User: An arginine stands on a helix of this target, an HPt domain-containing protein from Eubacteriales, with methionines and phenylalanines nearby. I want to understand what an antibody Fv needs to bind there.

The target sequence is: MDDFERIFEAYGADYQVTLGRFMGNRKMYMKFLGMLFQDENLSKLGDALEQGDMTSAFEAAHTLKGVTGNMGLTPLYDAVCTIVEPLRTGEDREDYTKMYEDVCRQFKRAEKLRADLAEISE

The starting Fv is: VH: QVQLVQSGAEVKKPGSSVKVSCKASGYTFTSYGISWVRQAPGQGLEYLGIIYPELDVANYNEKFKGRVTITADKSTSTAYMELSSLRSEDTAVYYCARGEFSFEAPSYDLDVWGQGTMVTVSS VL: DVVMTQSPLSLPVTLGQPASISCRSSQSLSDGVANNLLYWFQQRPGQSPRRLIYEASNRDSGVPDRFSGSGSGTDFTLKISRVEAEDVGVYYCMQGFIGPPTFGQGTKLEIK

The predicted pose of the binder on its target:
């Protein structure tokens, strides 16, 4: 197990399953991973929740769920799934802000993962 | 309107290489990946690999890794597939096909196909 | 690699009658978000393959509405409600979820 696989698994993701989707190509994976952090959907989710716009909030969260799932970022994916489900039905909840904060924390963890993987891939 | 036009048929000897071109038109070349698929006479379809021109990244079916090289020239909107160390079982029609590039819903879709290039390997 | 199994491999059909082609994958093709990354292609004699159905059930532009796709997970079906002479050819399913993409063996549709 080399450093890339070790770092990826220490984050809480399944290396074999995830990289298998990318035919084992780490360069391809890293380029797609970098695009996640250029994406606006996290800020769109936050803005929609502040405005009470549950439709826009769901759309942003649902997009994040798809991308994070496809990238195999399990801790982040799970946090996104938690907020997506009540948004899907437009449920009125007091804890959307706390759920969003959890998503943001997991997003920062995933960003650190990307940076660590990029450093050893140089 | 969207077209993938491939280079013409080739006859090759065992042990040689072949390079097939695929010229794209009618769309933004860098918005799509270009895949290569082959079909031996009377047989099914077999995937070789893909290039994403925007990322300048190619990915190969392990069965062909080490023998296949896929490249793209963004200035001419043309993808290339080169297969080396040819054997008689490499005799096939080689197709290029495109699939939309998106990080939001990555897949290996093949929405438009080239006309195919017959490569015959015989002594 | 994901194994794709089509049934039947040879499908003689009387004009105007329905046809049904099964495709089974060795692994789930669900992306967990509501998509099944399963594709259907038609290859008419002497032609390149043409995409008919994308993501299990979405008909491509210009494909007649007598073609429909259904299924999820590991079991998928292509149906032709009323076969026409122009439908002769070989039909392939393909999974586009787990690299490398893999195809079924093909189903040769013929008019009897």
């Amino acid at each position: 197990m080399d450093d890339f696989e070790r770092i990826f698994e220490a984050y809480g993701a399944d290396y074999q399953v995830t990289l298998g989707r990318f035919m084992g190509n780490r360069k391809m994976y890293m380029k797609f991973l970098g695009m996640l952090f250029q994406d606006e959907n996290l800020s769109k989710l936050g803005d929609a929740l502040e405005q009470g716009d549950m439709t826009s909030a769901f759309e942003a969260a649902h997009t994040l769920k798809g991308v994070t799932g496809n990238m195999g970022l399990t801790p982040l994916y799970d946090a996104v799934c938690t907020i997506v489900e009540p948004l899907r039905t437009g449920e009125d909840r007091e804890d959307y802000t706390k759920m969003y904060e959890d998503v943001c924390r997991q997003f920062k963890r995933a960003e650190k993962l990307r940076a660590d993987l990029a450093e050893i891939s140089e | 309107q969207v077209q993938l036009v491939q280079s013409g048929a080739e006859v090759k000897k065992p042990g040689s290489s072949v390079k097939v071109s695929c010229k794209a038109s009618g769309y933004t070349f860098t918005s799509y990946g270009i895949s290569w698929v082959r079909q031996a006479p009377g047989q099914g379809l077999e995937y070789l690999g893909i290039i994403y021109p925007e990322l300048d990244v190619a990915n190969y079916n392990e069965k062909f890794k080490g023998r296949v090289t896929i490249t793209a020239d963004k200035s001419t909107s043309t993808a290339y597939m080169e297969l080396s160390s040819l054997r008689s079982e490499d005799t096939a029609v080689y197709y290029c096909a495109r699939g939309e590039f998106s990080f939001e819903a990555p897949s290996y879709d093949l929405d438009v196909w080239g006309q195919g290039t017959m490569v015959t390997v015989s002594s | 690699d994901v194994v794709m199994t089509q049934s039947p491999l040879s499908l003689p059909v009387t004009l105007g009658q329905p046809a049904s082609i099964s495709c089974r994958s060795s692994q789930s093709l669900s992306d967990g978000v509501a998509n099944n990354l399963l594709y259907w292609f038609q290859q008419r004699p002497g032609q390149s393959p043409r995409r008919l159905i994308y993501e299990a059930s979405n008909r491509d532009s210009g494909v007649p509405d007598r073609f429909s796709g259904s299924g999820s997970g590991t079991d998928f079906t292509l149906k032709i409600s009323r076969v026409e002479a122009e439908d002769v050819g070989v039909y392939y399913c393909m999974q586009g979820f787990i690299g490398p993409p893999t195809f079924g063996q093909g189903t040769k549709l013929e008019i009897k």

Model: Every structure and outcome here is computed, with no lab measurement behind it. H: and L: mark the antibody's heavy and light chains, and residues without a prefix belong to the target. Numbering runs sequentially along each chain and follows no antibody scheme. Each step edits the incumbent, the best design so far, and is compared with it.

User: Would you expect H:Phe101 to Val to loosen the binder's hold on the target?

Model: No, the predicted hold is about unchanged. The edit swaps an aromatic ring in CDR-H3 for a small branched side chain. Neither version can be placed reliably on the target, so there are no contacts to compare. The starting design remains the incumbent.

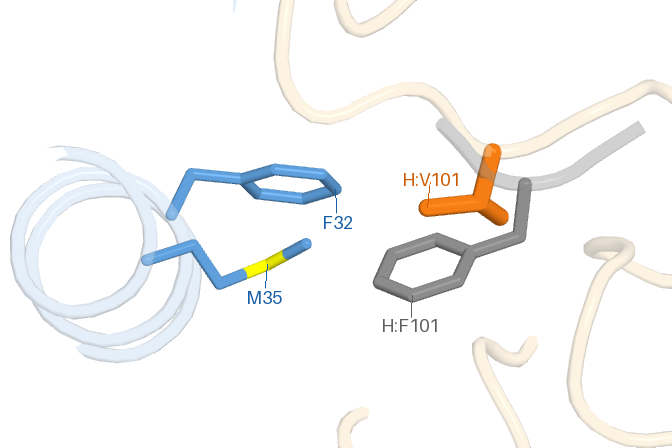
H:Phe101 to Val, with the old side chain in gray, the new one in orange, and the target's Phe32 and Met35 in blue. Dashes in these pictures mark polar contacts in a single prediction; the text goes by what most predictions agree on, which may be fewer bonds.

User: Is the L:Val33 to Ser variant a poorer binder than the incumbent?

Model: No, it is predicted to be an equivalent binder. This CDR-L1 position becomes smaller and polar, but how the antibody sits on the target is as uncertain as before. The edit is not kept.

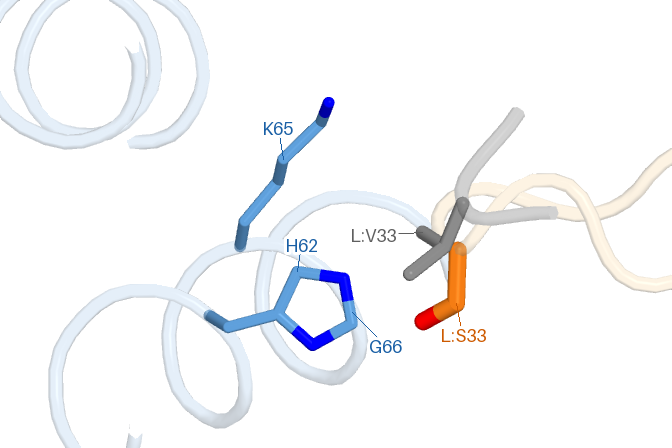
L:Val33 to Ser, with the target's His62, Lys65 and Gly66.

User: Tell me whether H:Leu55 to Glu gains or loses affinity.

Model: Neither, as computed affinity stays about level. The leucine in CDR-H2 has no dependable placement, while the glutamate is modelled against Lys27 and in a salt bridge with Lys31. An acid suits those lysines, yet a plausible charge pair brings no clear benefit here. Leucine stays.

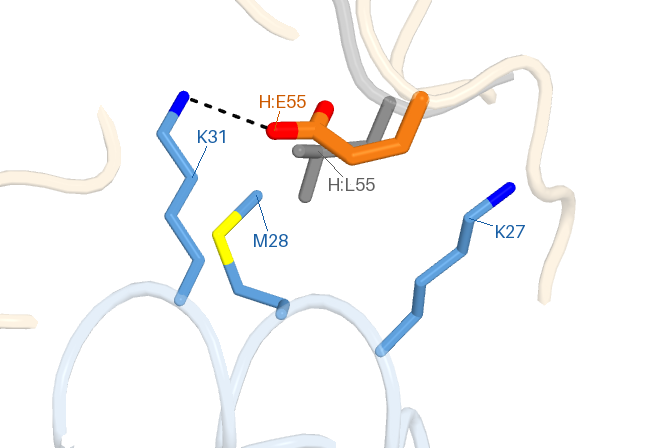
H:Leu55 to Glu, with the old binder laid onto the new pose beside the target's Lys27, Met28 and Lys31.

User: With H:Glu104 to Ser, would the binder hold the target more firmly?

Model: Yes, more firmly, according to the prediction. The previously unsettled complex takes on a defined arrangement, in which this CDR-H3 serine hydrogen-bonds through its backbone to Asn70. A backbone bond does not require serine, so the gain may come mainly from removing glutamate. Its charge could be unwelcome near the acidic Asp39 and the nonpolar Val67. This variant becomes the incumbent.

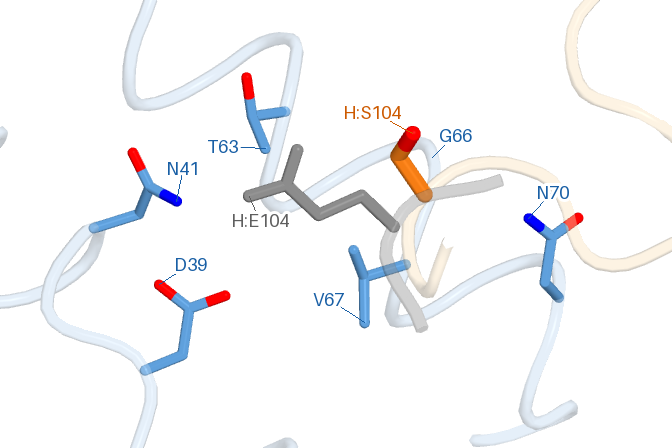
H:Glu104 to Ser, with target residues including Asp39, Gly66, Val67 and Asn70.

User: Would you expect H:Ala58 to Ile together with L:Gly99 to Met to loosen the hold?

Model: Yes, the modelled hold loosens greatly. In the incumbent, H:Ala58 in CDR-H2 just grazes Asn25, and L:Gly99 in CDR-L3 shares a backbone-to-backbone hydrogen bond with Gly20. With both enlarged, no reliable arrangement remains. Such a close approach of two backbones may leave no room for methionine, but the edits come together, so neither can be blamed alone. Both are dropped.

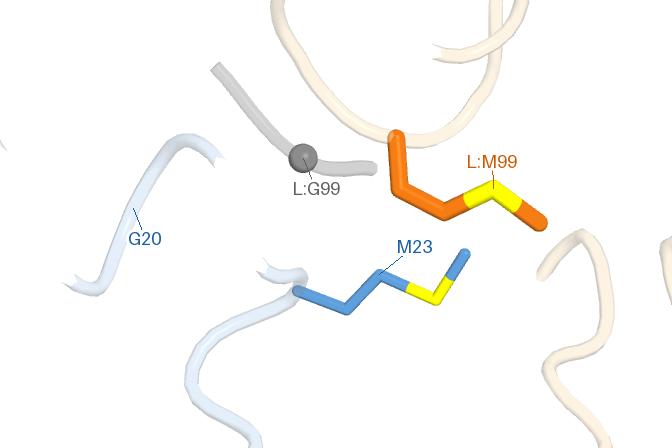
L:Gly99 to Met, with the target's Gly20 and Met23.

User: Is the L:Phe97 to Leu variant a poorer binder than the incumbent?

Model: Yes, it is predicted to be poorer. The CDR-L3 phenylalanine rests against Arg21, and with leucine the antibody's placement becomes uncertain. An aromatic face can pair with arginine's flat, positively charged end in a way leucine cannot, which may explain why being hydrophobic is not enough. Phenylalanine is retained.

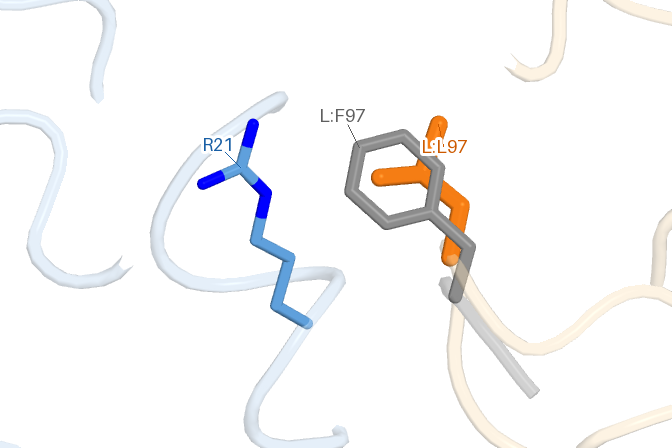
L:Phe97 to Leu, with the target's Arg21.

User: Does H:Ser104 to Met gain or lose affinity?

Model: Neither, with expected affinity about the same. Serine's contact is the backbone bond to Asn70, whereas methionine reaches across Met35, Leu36, Asp39 and Val67. Two very different uncharged residues do equally well, which supports the idea that glutamate's charge is the trouble at this position. The incumbent keeps serine.

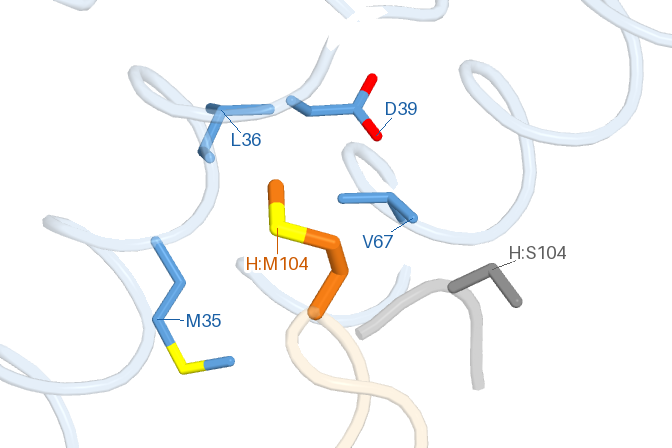
H:Ser104 to Met, with the old binder laid onto the new pose beside the target's Met35, Leu36, Asp39 and Val67.

User: If L:Phe97 goes to Asp, does the binder hold on more firmly?

Model: No, less firmly in the prediction. Aspartate might seem a natural partner for Arg21, but the ring's packing is given up and no dependable arrangement takes its place. Since both leucine and aspartate fall short, the likely preference is for a broad aromatic surface against this arginine. The edit is discarded.

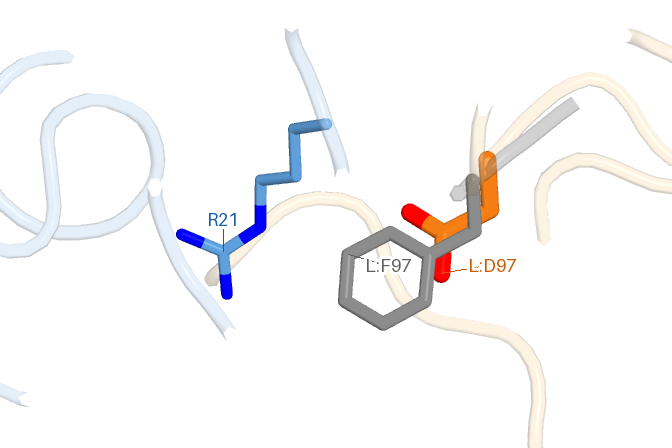
L:Phe97 to Asp, with the target's Arg21.

User: Would you expect H:Ala105 to Ser to loosen the hold?

Model: No, the computed hold is much the same. Either residue at this CDR-H3 position only brushes Asn70, so the added hydroxyl seems to have little to do. Elsewhere, H:Phe103 picks up contact with Leu36 while H:Leu55 loses contact with Met35. Alanine stays.

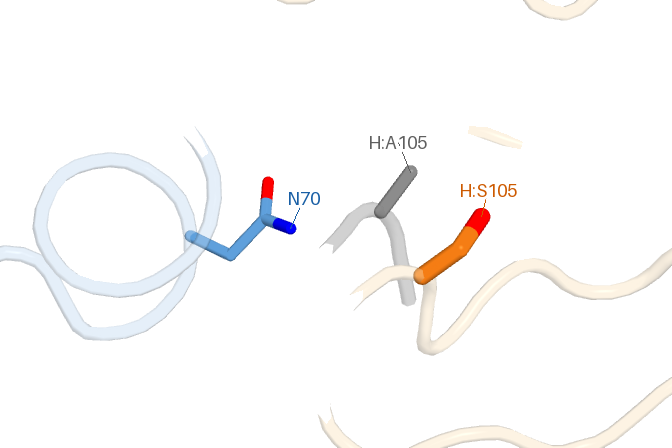
H:Ala105 to Ser, with the target's Asn70.

User: Is the H:Tyr52 to His variant a poorer binder than the incumbent?

Model: No, it is predicted to be a far better binder. Tyrosine in CDR-H2 lies against Met28 and Phe32, while the smaller histidine touches only Met28. Around it, the loop's contacts change. H:Glu54 forms a salt bridge with Lys31, and H:Val57 meets Lys27. H:Leu55 moves onto Met28, giving up Phe32, Met35 and its backbone bond to Lys31.

A reasonable inference is that the smaller ring lets the whole loop sit better along this helix, even though the edited residue itself touches less. This variant is the new incumbent.

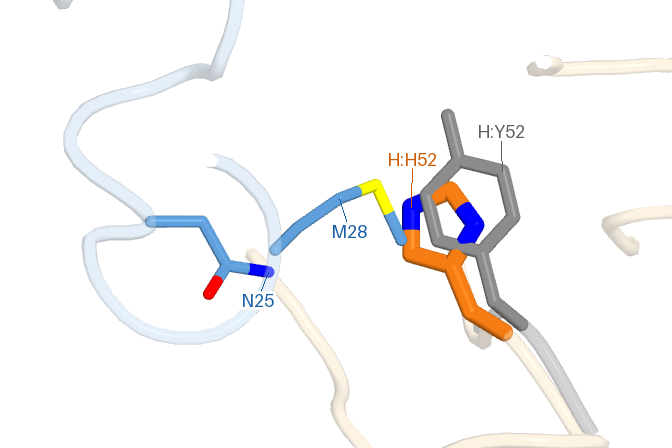
H:Tyr52 to His, with the old binder laid onto the new pose beside the target's Asn25 and Met28.

User: Tell me whether H:Phe103 to Leu gains or loses affinity.

Model: It loses predicted affinity. This CDR-H3 phenylalanine sits in a hydrophobic patch formed by Phe32, Met35, Leu36 and Val67. Leucine keeps those partners and adds Met71, and both it and H:Ser104 gain backbone bonds to Asn70.

The cost may lie farther away. The H:Glu54 salt bridge disappears, H:Leu55 returns from Met28 to Phe32 and its backbone bond with Lys31, and H:Tyr108 loses a hydrogen bond to the backbone of Met23. The incumbent is unchanged.

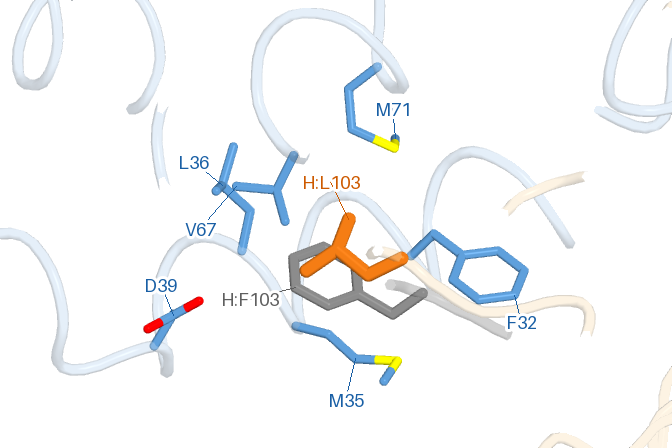
H:Phe103 to Leu, with target residues including Phe32, Met35, Leu36, Val67 and Met71.

User: With H:Ser107 to Leu, would the binder hold the target more firmly?

Model: No, it is expected to hold far less firmly. The CDR-H3 serine has no consistent contact with the target, while leucine presses against Arg21, Phe22 and Phe32. Again the H:Glu54 salt bridge is lost and H:Leu55 shifts from Met28 to Phe32 and the backbone bond with Lys31. H:Val57 also trades Lys27 for Met28. The added bulk may act as a wedge that displaces CDR-H2. Serine stays.

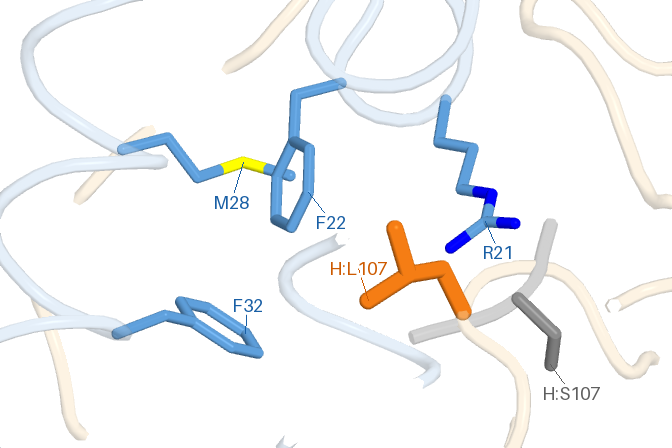
H:Ser107 to Leu, with the target's Arg21, Phe22, Met28 and Phe32.

User: Would you expect H:Val57 to Met together with L:Ile98 to Phe to loosen the hold?

Model: No, the pair tightens the predicted hold. In CDR-H2, valine touches Asn25 and Lys27, whereas methionine lies along Lys27 and Met28. In CDR-L3, isoleucine hardly reaches Arg21, whereas phenylalanine settles against Val17. L:Pro100 also gains contact with Met23.

Better coverage of nonpolar surface is a plausible reason, though the credit cannot be assigned to either edit. The H:Glu54 salt bridge and the H:Tyr108 bond to Met23 both disappear, so neither seems essential. Both edits pass into the incumbent.

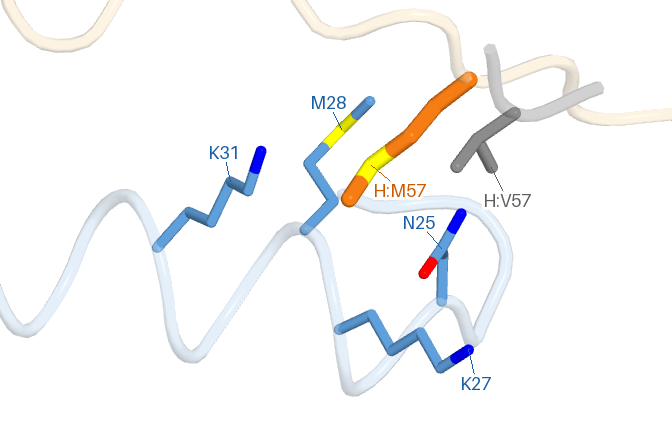
H:Val57 to Met, with the target's Asn25, Lys27, Met28 and Lys31.

User: Is the L:Asp31 to Tyr variant a poorer binder than the incumbent?

Model: Yes, it is computed to be poorer. The CDR-L1 aspartate only skims Asn70, while tyrosine lies against Val17. L:Phe97 also reaches Val17, L:Val33 meets Tyr77, and H:Ser104 gains a backbone bond to Asn70, but L:Pro100 comes away from Met23. These contacts do not clearly explain the decline. Aspartate is retained.

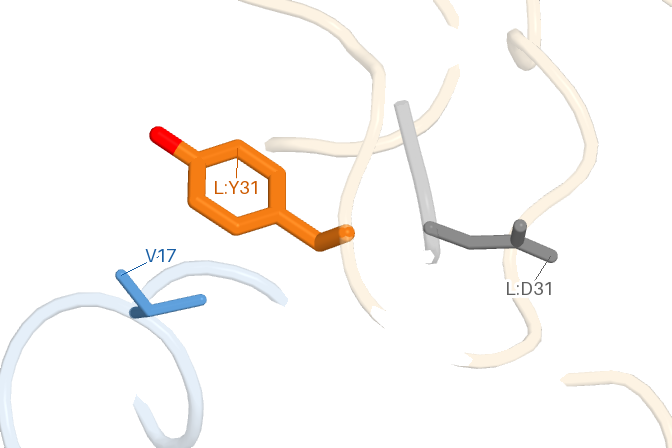
L:Asp31 to Tyr, with the old binder laid onto the new pose beside the target's Val17.

User: On the present incumbent, does H:Phe103 to Leu gain or lose affinity?

Model: Neither, as predicted affinity is about unchanged. Leucine again keeps the ring's hydrophobic partners and adds Met71, with backbone bonds to Asn70 from itself and H:Ser104. L:Phe98 also touches Gly20. This time CDR-H2 loses no contacts, which suggests that the earlier penalty depends on the surrounding residues more than on leucine's own fit. Phenylalanine stays.

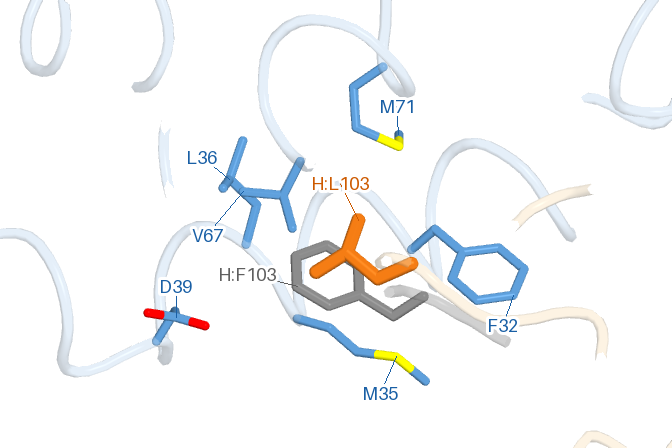
H:Phe103 to Leu, with target residues including Phe32, Met35, Leu36, Val67 and Met71.

User: Which design comes out best overall?

Model: It is the one carrying H:Tyr52 to His, H:Val57 to Met, H:Glu104 to Ser and L:Ile98 to Phe. It is predicted to bind far better than the start, and its interface is modelled with confidence.

Its sequence is: VH: QVQLVQSGAEVKKPGSSVKVSCKASGYTFTSYGISWVRQAPGQGLEYLGIIHPELDMANYNEKFKGRVTITADKSTSTAYMELSSLRSEDTAVYYCARGEFSFSAPSYDLDVWGQGTMVTVSS VL: DVVMTQSPLSLPVTLGQPASISCRSSQSLSDGVANNLLYWFQQRPGQSPRRLIYEASNRDSGVPDRFSGSGSGTDFTLKISRVEAEDVGVYYCMQGFFGPPTFGQGTKLEIK

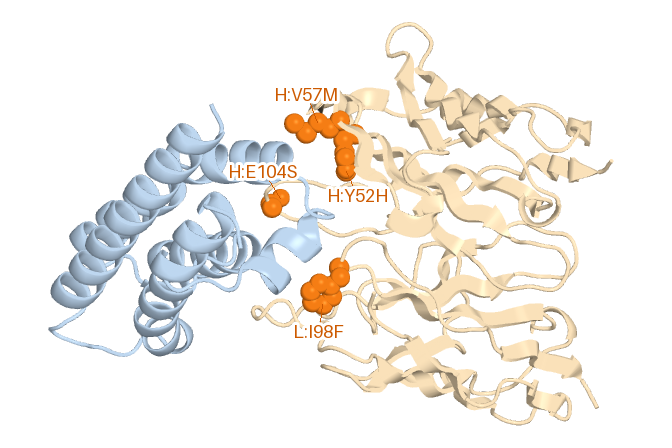
The whole final complex, with the target in pale blue, the binder in pale orange, and the side chains that differ from the start as orange spheres.

User: What does this target want from a binder?

Model: The predictions favor aromatic company for Arg21. L:Phe97 and H:Tyr108 lie against it, and H:Tyr108 and the backbone of H:Pro106 add hydrogen bonds. Beside it, L:Gly99 bonds backbone to backbone with Gly20, while L:Phe98 and L:Pro100 cover Val17 and Met23.

The hydrophobic face takes nonpolar side chains from CDR-H3. H:Phe101 meets Phe22, Met28 and Phe32, and H:Phe103 meets Phe32, Met35, Leu36 and Val67, with leucine an equal substitute there in only one of the backgrounds tried. Along Lys27, Met28 and Lys31, the favored CDR-H2 has the compact H:His52 with the nonpolar H:Leu55 and H:Met57. At the edges, H:Asn59 hydrogen-bonds to Asn25, and the backbone of L:Gly32 to Lys65 and Tyr77.

The predictions disfavor glutamate at H:104, tyrosine at H:52 or L:31, leucine's bulk at H:107, loss of the ring at L:97, and enlarging H:Ala58 and L:Gly99 together. They favor side chains that let the loops fit the target together, which can mean choosing a smaller residue that touches less.